The target is a bacterial protein-tyrosine-phosphatase, a kind of enzyme that removes phosphate groups from tyrosine residues.

Target sequence: MKKIRHIIFFCTGNTCRSPMAEGIARKILAKRGVTDMKVESYGLLDLGSVPPAFPAQIACAAHGINISAHRSQKITRQAAEKADLILTMEHMHVDWLIENVSEKLARKAFLITEFGRSDHPAREEPMEIPDPVDEPQRSYNRVFKMLENEIERIISYLITEDKI

The starting design is a 69-residue minibinder: SEEEDRQHENIMEFLRQEVRATIASGKQADIEMLRRLFEYALRVFPDFPDFVRQLKALRAEFARLAAQQ

Predicted complex (target, then binder):
């Protein structure tokens, strides 16, 4: 049985969605008493090691999560191959990883809203995590909540399936 | 509301931590970035007078500490 010890969150710029997801995951894992999980986030783009967008920092801070030390980083093959699980924001992120980084990622890269679901998707909610770039603070707060809900579900799933 | 008050207090604690880290670093780029973060927060929350008062007070304290660098 394969254990999960290294999770990567992946989005386009690594300044908004995936840094928030990383912070949320660290908080939830700590609350669940999981101490041996490596959590990172990466982007598709090389933006030159910049901090998260202010609205992402504020959305996290409102919930007691500090992501101000994060710096944007482009995914590498080495990072992706070391990870046990890669969780993405959009379908195109999964496709991009498989096509441009490694075909082997097909078995470990998943859209965050789909991973760990076995039920029929009669859902009214979006299947992707929207990009809040250039939107007001309330859009980042909404994305934060979507990420929090999905990450809580995923961590519960991994615990139940004895993967962590 | 209680939830909003909790979120605002969490944001204040975050900003207090950032003030401490920025003053400890002493780097002008960090000082400028935190100054911009205060201006962003004040622009986003104009309708919360108690929170605005707290933000302005902390920003003033930060400016005083930064000037001692």
């Amino acid at each position: 049985m394969k254990k999960i010890r290294h999770i990567i969150f992946f989005c386009t710029g690594n300044t908004c969605r995936s840094p928030m997801a990383e912070g949320i995951a660290r908080k939830i894992l700590a609350k669940r008493g999981v101490t041996d999980m490596k959590v990172e986030s990466y982007g598709l783009l090389d933006l030159g090691s910049v901090p998260p967008a202010f609205p992402a920092q504020i959305a996290c801070a409102a919930h007691g999560i500090n992501i101000s030390a994060h710096r944007s980083q482009k995914i590498t093959r080495q990072a992706a191959e070391k990870a046990d699980l890669i969780l993405t924001m959009e379908h195109m992120h999964v496709d991009w990883l498989i096509e441009n980084v490694s075909e082997k990622l097909a078995r470990k890269a998943f859209l965050i809203t789909e991973f760990g679901r076995s039920d029929h998707p009669a859902r009214e909610e979006p299947m992707e995590i929207p990009d809040p770039v250039d939107e007001p603070q309330r859009s980042y707060n909404r994305v934060f909540k979507m990420l929090e809900n999905e990450i809580e579900r995923i961590i519960s799933y991994l615990i139940t399936e004895d993967k962590i | 509301s209680e939830e909003e008050d909790r979120q605002h207090e969490n944001i204040m604690e975050f900003l207090r931590q950032e003030v401490r880290a920025t003053i400890a670093s002493g780097k002008q780029a960090d000082i400028e970035m935190l100054r911009r973060l205060f201006e962003y927060a004040l622009r986003v929350f104009p309708d919360f007078p108690d929170f605005v008062r707290q933000l302005k007070a902390l920003r003033a304290e930060f400016a005083r500490l930064a000037a001692q660098q």

The site on the target comprises Phe54, Pro55, Gln57, Ile58, Ala61, Ala62, His63 and Gln137 in helices, and Pro51, Gly64, Asn66 and Ser68 in loops. The binder meets it mainly with its first two helices. Every structure and binding effect described here is a computational prediction, not a measurement. Each mutant is made from the current lead, the best design so far, and compared with it.

## Mutant 1: p.Ile11Lys

Ile11, in the binder's first helix, packs against the target's Ile58, Ala61 and Ala62. Variant p.Ile11Lys is predicted to be strongly affinity-lowering. No reliable bound arrangement emerges for it. Those three target side chains are nonpolar, so lysine probably brings a charge into a place with nothing to balance it.

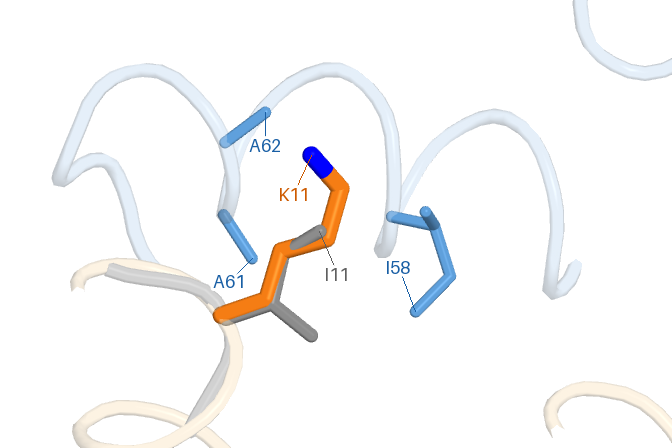
The p.Ile11Lys variant laid onto the lead's pose, with the old side chain in gray, the new one in orange and target residues Ile58, Ala61 and Ala62 in blue. These views use one predicted model apiece and draw its polar contacts as dashes; only those that persist from model to model count as bonds in the text.

## Mutant 2: p.Tyr40Phe

Tyr40, in the binder's second helix, rests on the target's Phe54, Pro55 and Ile58 and hydrogen-bonds to Gln137. The binder is altered by p.Tyr40Phe, and its predicted grip loosens. The ring keeps its packing partners, but the bond to Gln137 is gone. Phenylalanine is tyrosine without the hydroxyl, so that polar link appears to matter.

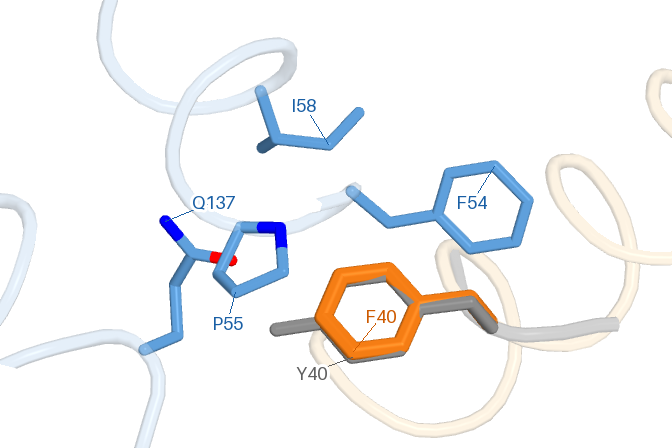
The p.Tyr40Phe edit beside target residues Phe54, Pro55, Ile58 and Gln137.

## Mutant 3: p.Phe14Met

The binder's Phe14, in the first helix, lies against the target's Ala61, Asn66 and Ser68. In the p.Phe14Met variant, the modelled hold on the target is probably weaker. Methionine reaches Ala61 and Asn66 but misses Ser68. Elsewhere, the binder's Glu18 now packs against Ser68 and its Met33 against the target's Pro51. A flexible chain may cover this surface less well than a flat ring.

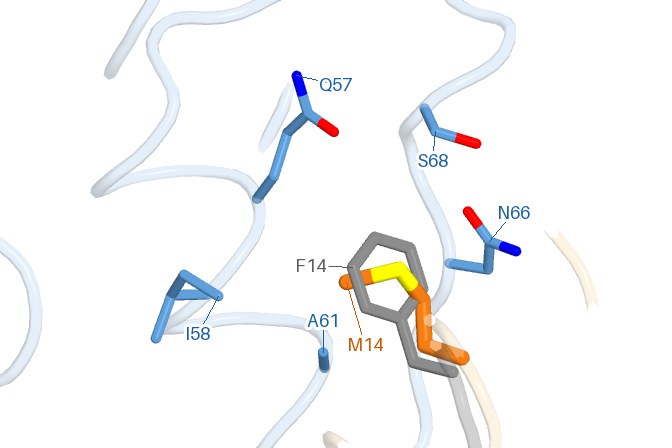
The p.Phe14Met edit with target residues Gln57, Ile58, Ala61, Asn66 and Ser68.

## Mutant 4: p.Ile11Asn

Here asparagine replaces the binder's Ile11, which touches the target's Ile58, Ala61 and Ala62. This mutant is predicted to underperform the current lead by a wide margin. As with lysine, the complex cannot be modelled with confidence. Asparagine is uncharged, so the shared problem is likely polarity: an amide gives up its bonds to water and gets none back from nonpolar side chains.

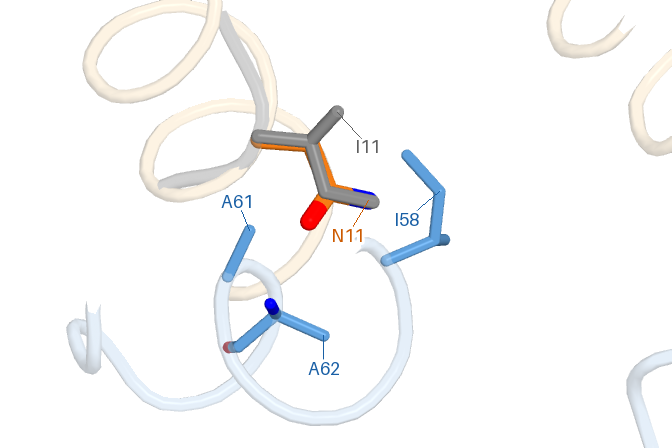
The p.Ile11Asn variant overlaid on the lead's pose, with target residues Ile58, Ala61 and Ala62.

## Mutant 5: p.Asp30Ala

Asp30 sits in the binder's second helix and has no lasting contact with the target. Taken on its own, p.Asp30Ala is predicted to favor binding, and this mutant becomes the current lead. Ala30 makes no lasting contact either, so the contacts do not explain the gain. Alanine generally suits a helix better than aspartate does, and it may steady the binder's fold.

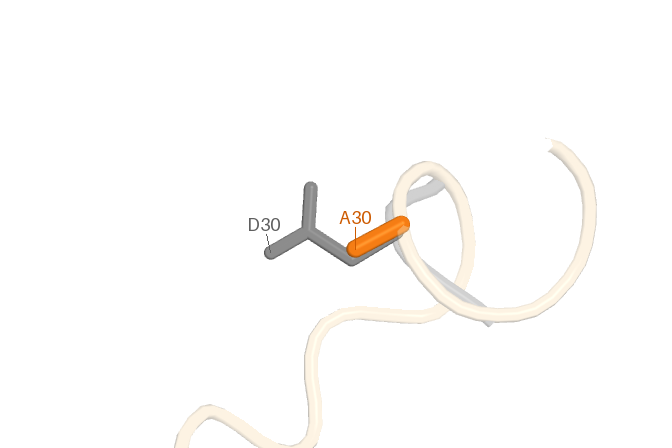
The p.Asp30Ala edit, with no target residue near enough to be drawn.

## Mutant 6: p.Tyr40Leu

The binder's Tyr40 spans the target's Phe54, Pro55 and Ile58 and bonds to Gln137. The edit p.Tyr40Leu renders the binder far less potent in predicted binding. Leucine keeps Phe54 and Pro55 but loses both Ile58 and the hydrogen bond, although the binder's Met33 picks up the target's Pro51. The drop is larger than with phenylalanine, suggesting that the ring's reach matters as well as the hydroxyl.

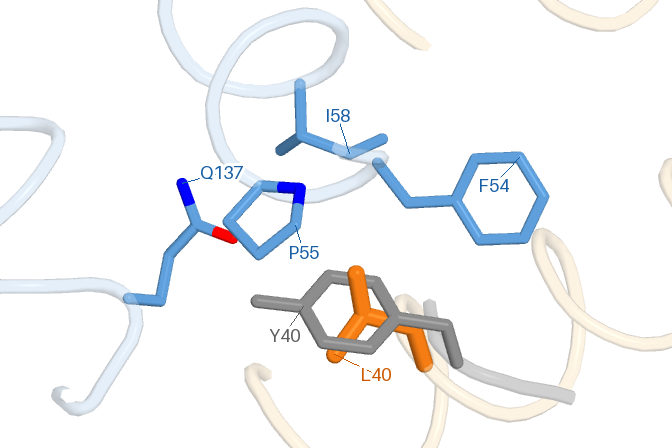
The p.Tyr40Leu edit among target residues Phe54, Pro55, Ile58 and Gln137.

## Mutant 7: p.Arg36Glu

Arg36, in the binder's second helix, leans on the target's Phe54. Variant p.Arg36Glu is predicted to be affinity-enhancing, and it becomes the current lead, carrying Ala30 with it. Glu36 still touches Phe54, and the binder's Met33 gains the target's Pro51. That contact also appeared in mutants that were not kept, so it is an incomplete explanation. The shorter side chain or reversed charge may suit this spot, but no new salt bridge to the target appears.

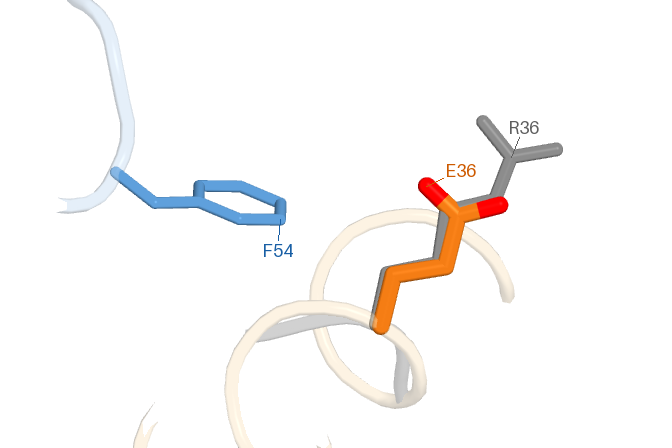
The p.Arg36Glu edit next to the target's Phe54.

## Mutant 8: p.Phe45Tyr

Phe45, in a binder loop just past the second helix, contacts the target's Ile58. The binder is altered by p.Phe45Tyr, and its computed grip stays about as it was. The lead keeps phenylalanine. Tyr45 also contacts Ile58, so the ring seems to do the same job, with a hydroxyl that is tolerated but finds no target partner.

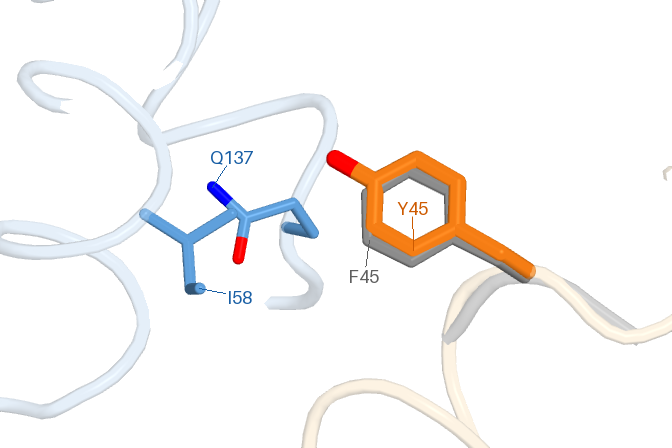
The p.Phe45Tyr edit with target residues Ile58 and Gln137.

## Mutant 9: p.Gln7Arg

Gln7, early in the binder's first helix, touches the target's Ala62. In the p.Gln7Arg variant, the predicted hold on the target is weaker. Arginine still touches Ala62, so no lost contact accounts for this. Its greater length or its positive charge may be awkward here.

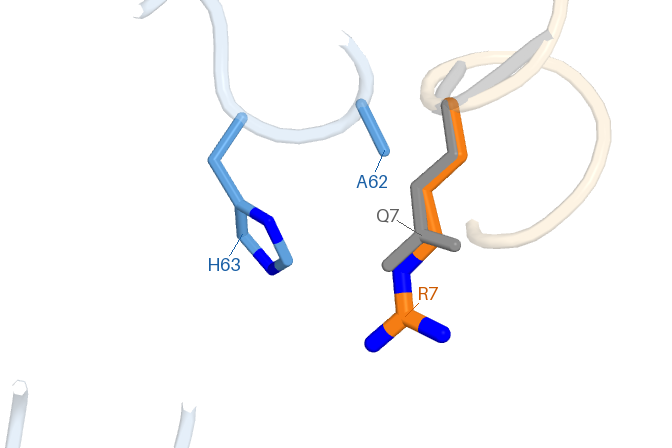
The p.Gln7Arg edit near target residues Ala62 and His63.

## Mutant 10: p.Phe14Ile

Isoleucine now replaces the binder's Phe14, whose ring covers the target's Ala61, Asn66 and Ser68. In predicted binding, this mutant underperforms the current lead. Ile14 retains Ala61 and Asn66 but trades Ser68 for Gly64. Methionine also let go of Ser68, which suggests that being hydrophobic is not enough and that the ring's shape counts.

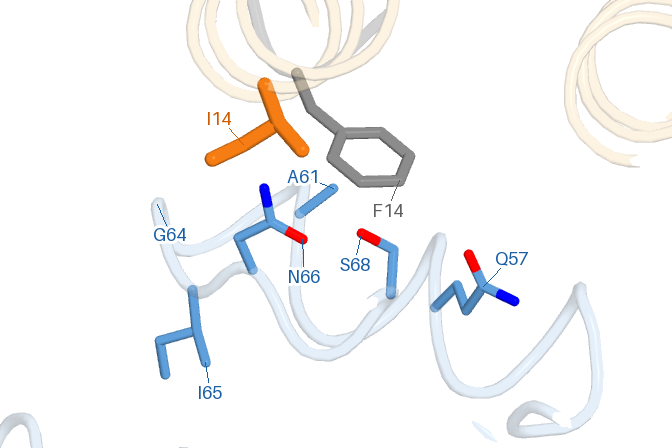
The p.Phe14Ile edit with target residues Gln57, Ala61, Gly64, Ile65, Asn66 and Ser68.

## Mutant 11: p.Glu18Pro

Glu18, in the binder's first helix, hydrogen-bonds to the target's Asn66 and Ser68. Taken on its own, p.Glu18Pro appears in the model to disfavor binding. Proline has no lasting target contact, while the binder's Phe14 gains one with the target's Gln57. Losing the hydrogen bonds is a likely cause, but proline also disrupts helices, and this mutant cannot separate the two effects.

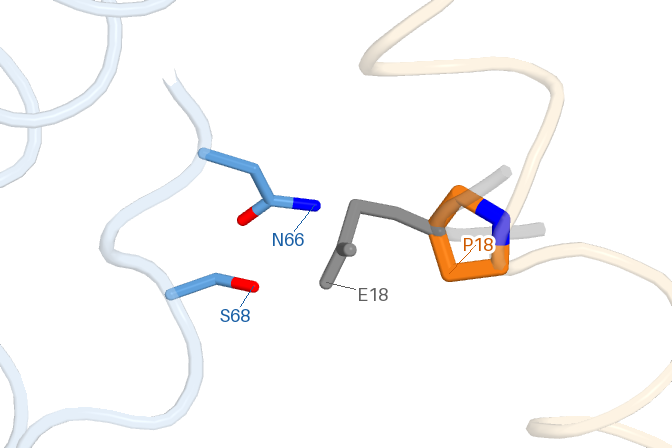
The p.Glu18Pro edit opposite target residues Asn66 and Ser68.

## Mutant 12: p.Gln7Glu

The binder's Gln7, which rests on the target's Ala62, is exchanged for its acidic counterpart. The edit p.Gln7Glu leaves predicted potency about the same, and it is not carried forward. Glu7 keeps the Ala62 contact. The two side chains are close in size and shape, and a negative charge seems acceptable here.

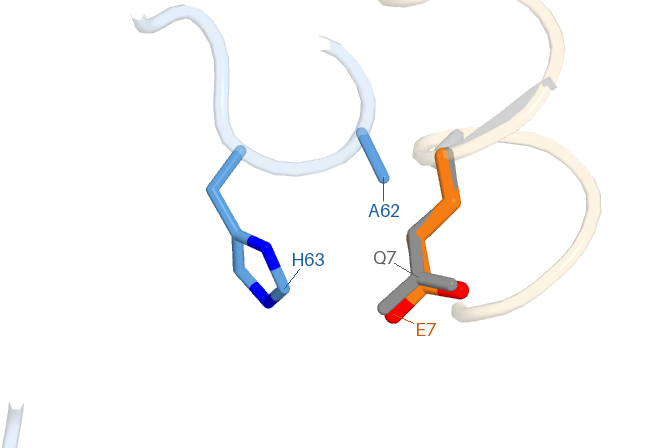
The p.Gln7Glu edit beside target residues Ala62 and His63.

## Mutant 13: p.Tyr40Leu

Leucine is tried again at binder position 40, now in the lead carrying Glu36, where tyrosine still touches the target's Phe54, Pro55 and Ile58 and bonds to Gln137. Variant p.Tyr40Leu is computed to be strongly affinity-lowering. Once more, only the Phe54 and Pro55 contacts survive. The edit one helical turn away evidently does not make up for the missing ring and hydroxyl.

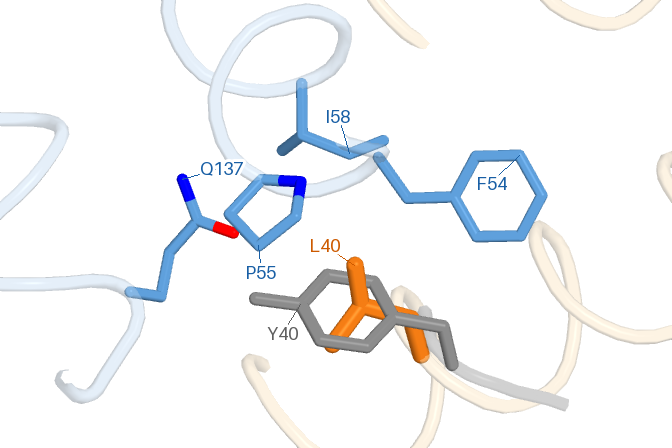
The p.Tyr40Leu edit with target residues Phe54, Pro55, Ile58 and Gln137.

## Mutant 14: p.Val44Gln

Val44, at the end of the binder's second helix, packs against the target's Gln137. The binder is altered by p.Val44Gln, and its expected grip is essentially unchanged, so valine stays. Gln44 packs against Gln137 too, without forming a hydrogen bond to it. With a polar partner, this position is probably exposed enough to accept either kind of side chain.

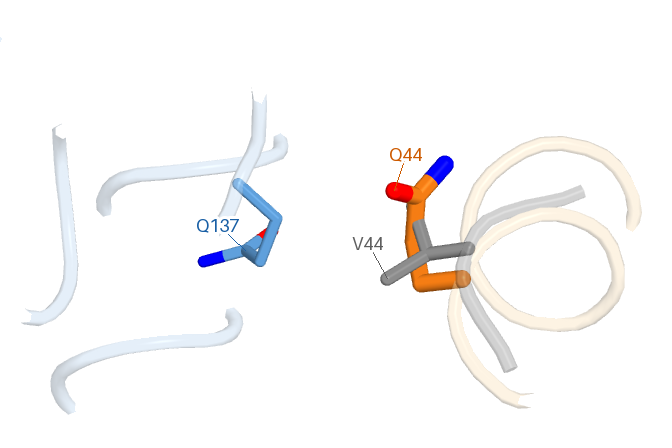
The p.Val44Gln edit next to the target's Gln137.

## Mutant 15: p.Gln7Val

Valine takes the place of the binder's Gln7, next to the target's Ala62. In the p.Gln7Val variant, the modelled hold is about the same, and the lead retains glutamine. Val7 also reaches Ala62. A small nonpolar group seems to serve as well as the amide, implying that this contact needs no particular polar chemistry.

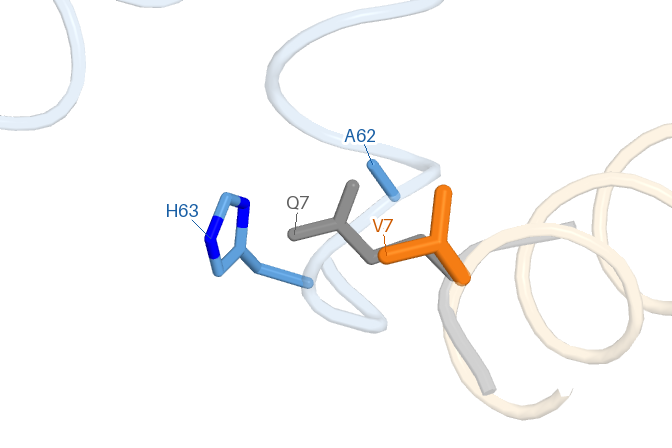
The p.Gln7Val edit alongside target residues Ala62 and His63.

## Mutant 16: p.Gln7Trp

The binder's Gln7, whose only target contact is Ala62, becomes tryptophan. This mutant is predicted to underperform the current lead. The large ring touches Ala62 and gains no other partner. The contacts do not reveal the cause, but size fits the whole series: glutamine, glutamate and valine are accommodated, while the larger arginine and tryptophan fare worse.

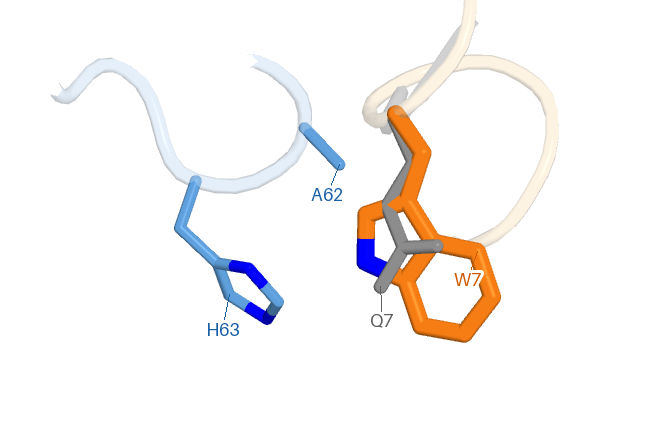
The p.Gln7Trp edit with target residues Ala62 and His63.

## Mutant 17: p.Asp5Glu

Asp5, near the start of the binder's first helix, makes no persistent contact with the target. Taken on its own, p.Asp5Glu appears binding-neutral in the prediction, and it is not adopted. Glu5 makes no persistent contact either. Lengthening a side chain by one carbon while keeping its charge probably changes little away from the interface.

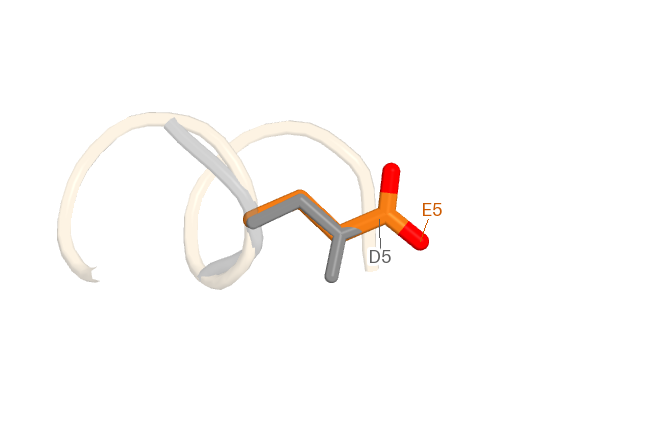
The p.Asp5Glu edit, with no target residue close enough to show.

## Mutant 18: p.Phe14Glu

Glutamate replaces the binder's Phe14, which packs against the target's Ala61, Asn66 and Ser68. The edit p.Phe14Glu renders the binder much less potent in computed binding. No dependable placement on the target is found. Methionine and isoleucine at least preserved nonpolar packing, whereas glutamate likely gives that up and adds a charge that is costly to bury.

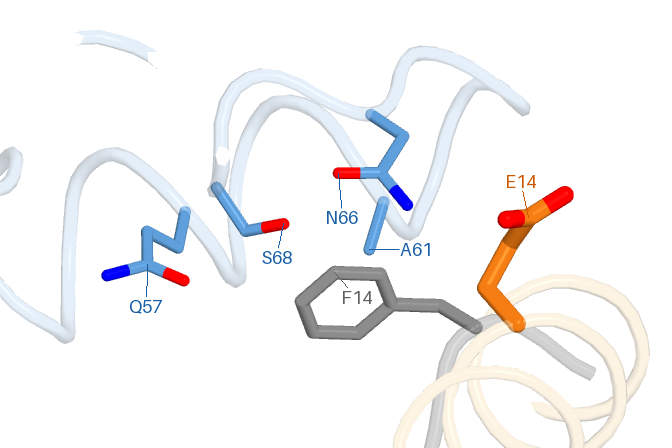
The p.Phe14Glu variant superimposed on the lead's pose, with target residues Gln57, Ala61, Asn66 and Ser68.

## The resulting design

The best design overall is mutant 7, which carries p.Asp30Ala and p.Arg36Glu. It is predicted to bind far better than the starting design, and its interface is modelled with confidence.

Final sequence: SEEEDRQHENIMEFLRQEVRATIASGKQAAIEMLRELFEYALRVFPDFPDFVRQLKALRAEFARLAAQQ

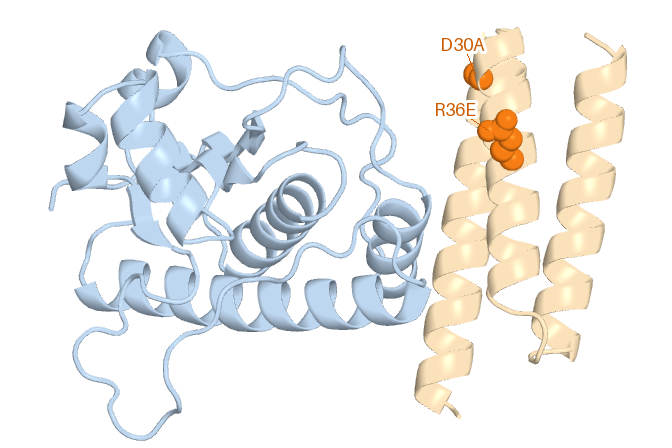
The whole final complex, with the target in pale blue, the binder in pale orange and the side chains from p.Asp30Ala and p.Arg36Glu as orange spheres.

## What this target wants

The predictions favor an interface carried by binder positions 11, 14 and 40. Position 11 wants a nonpolar side chain such as isoleucine against the target's Ile58, Ala61 and Ala62. Position 14 does best with phenylalanine, spanning the target's Ala61, Asn66 and Ser68. Position 40 wants tyrosine, with its ring on the target's Phe54, Pro55 and Ile58 and its hydroxyl bonded to Gln137.

Around these, the predictions favor keeping the binder's Glu18 bonded to the target's Asn66 and Ser68, and choosing alanine over aspartate at binder position 30 and glutamate over arginine at 36. The binder's Asn10, Gln17, Met33 and Leu37 also contact the target, but their importance is untested. Binder positions 5, 44 and 45 tolerate the substitutions tried, and position 7 accepts small or medium side chains.

The choices to avoid in the binder, by these predictions, are polar or charged residues at 11, a charge at 14, loss of the ring at 14 or 40, loss of the hydroxyl at 40, proline at 18 and bulky side chains at 7.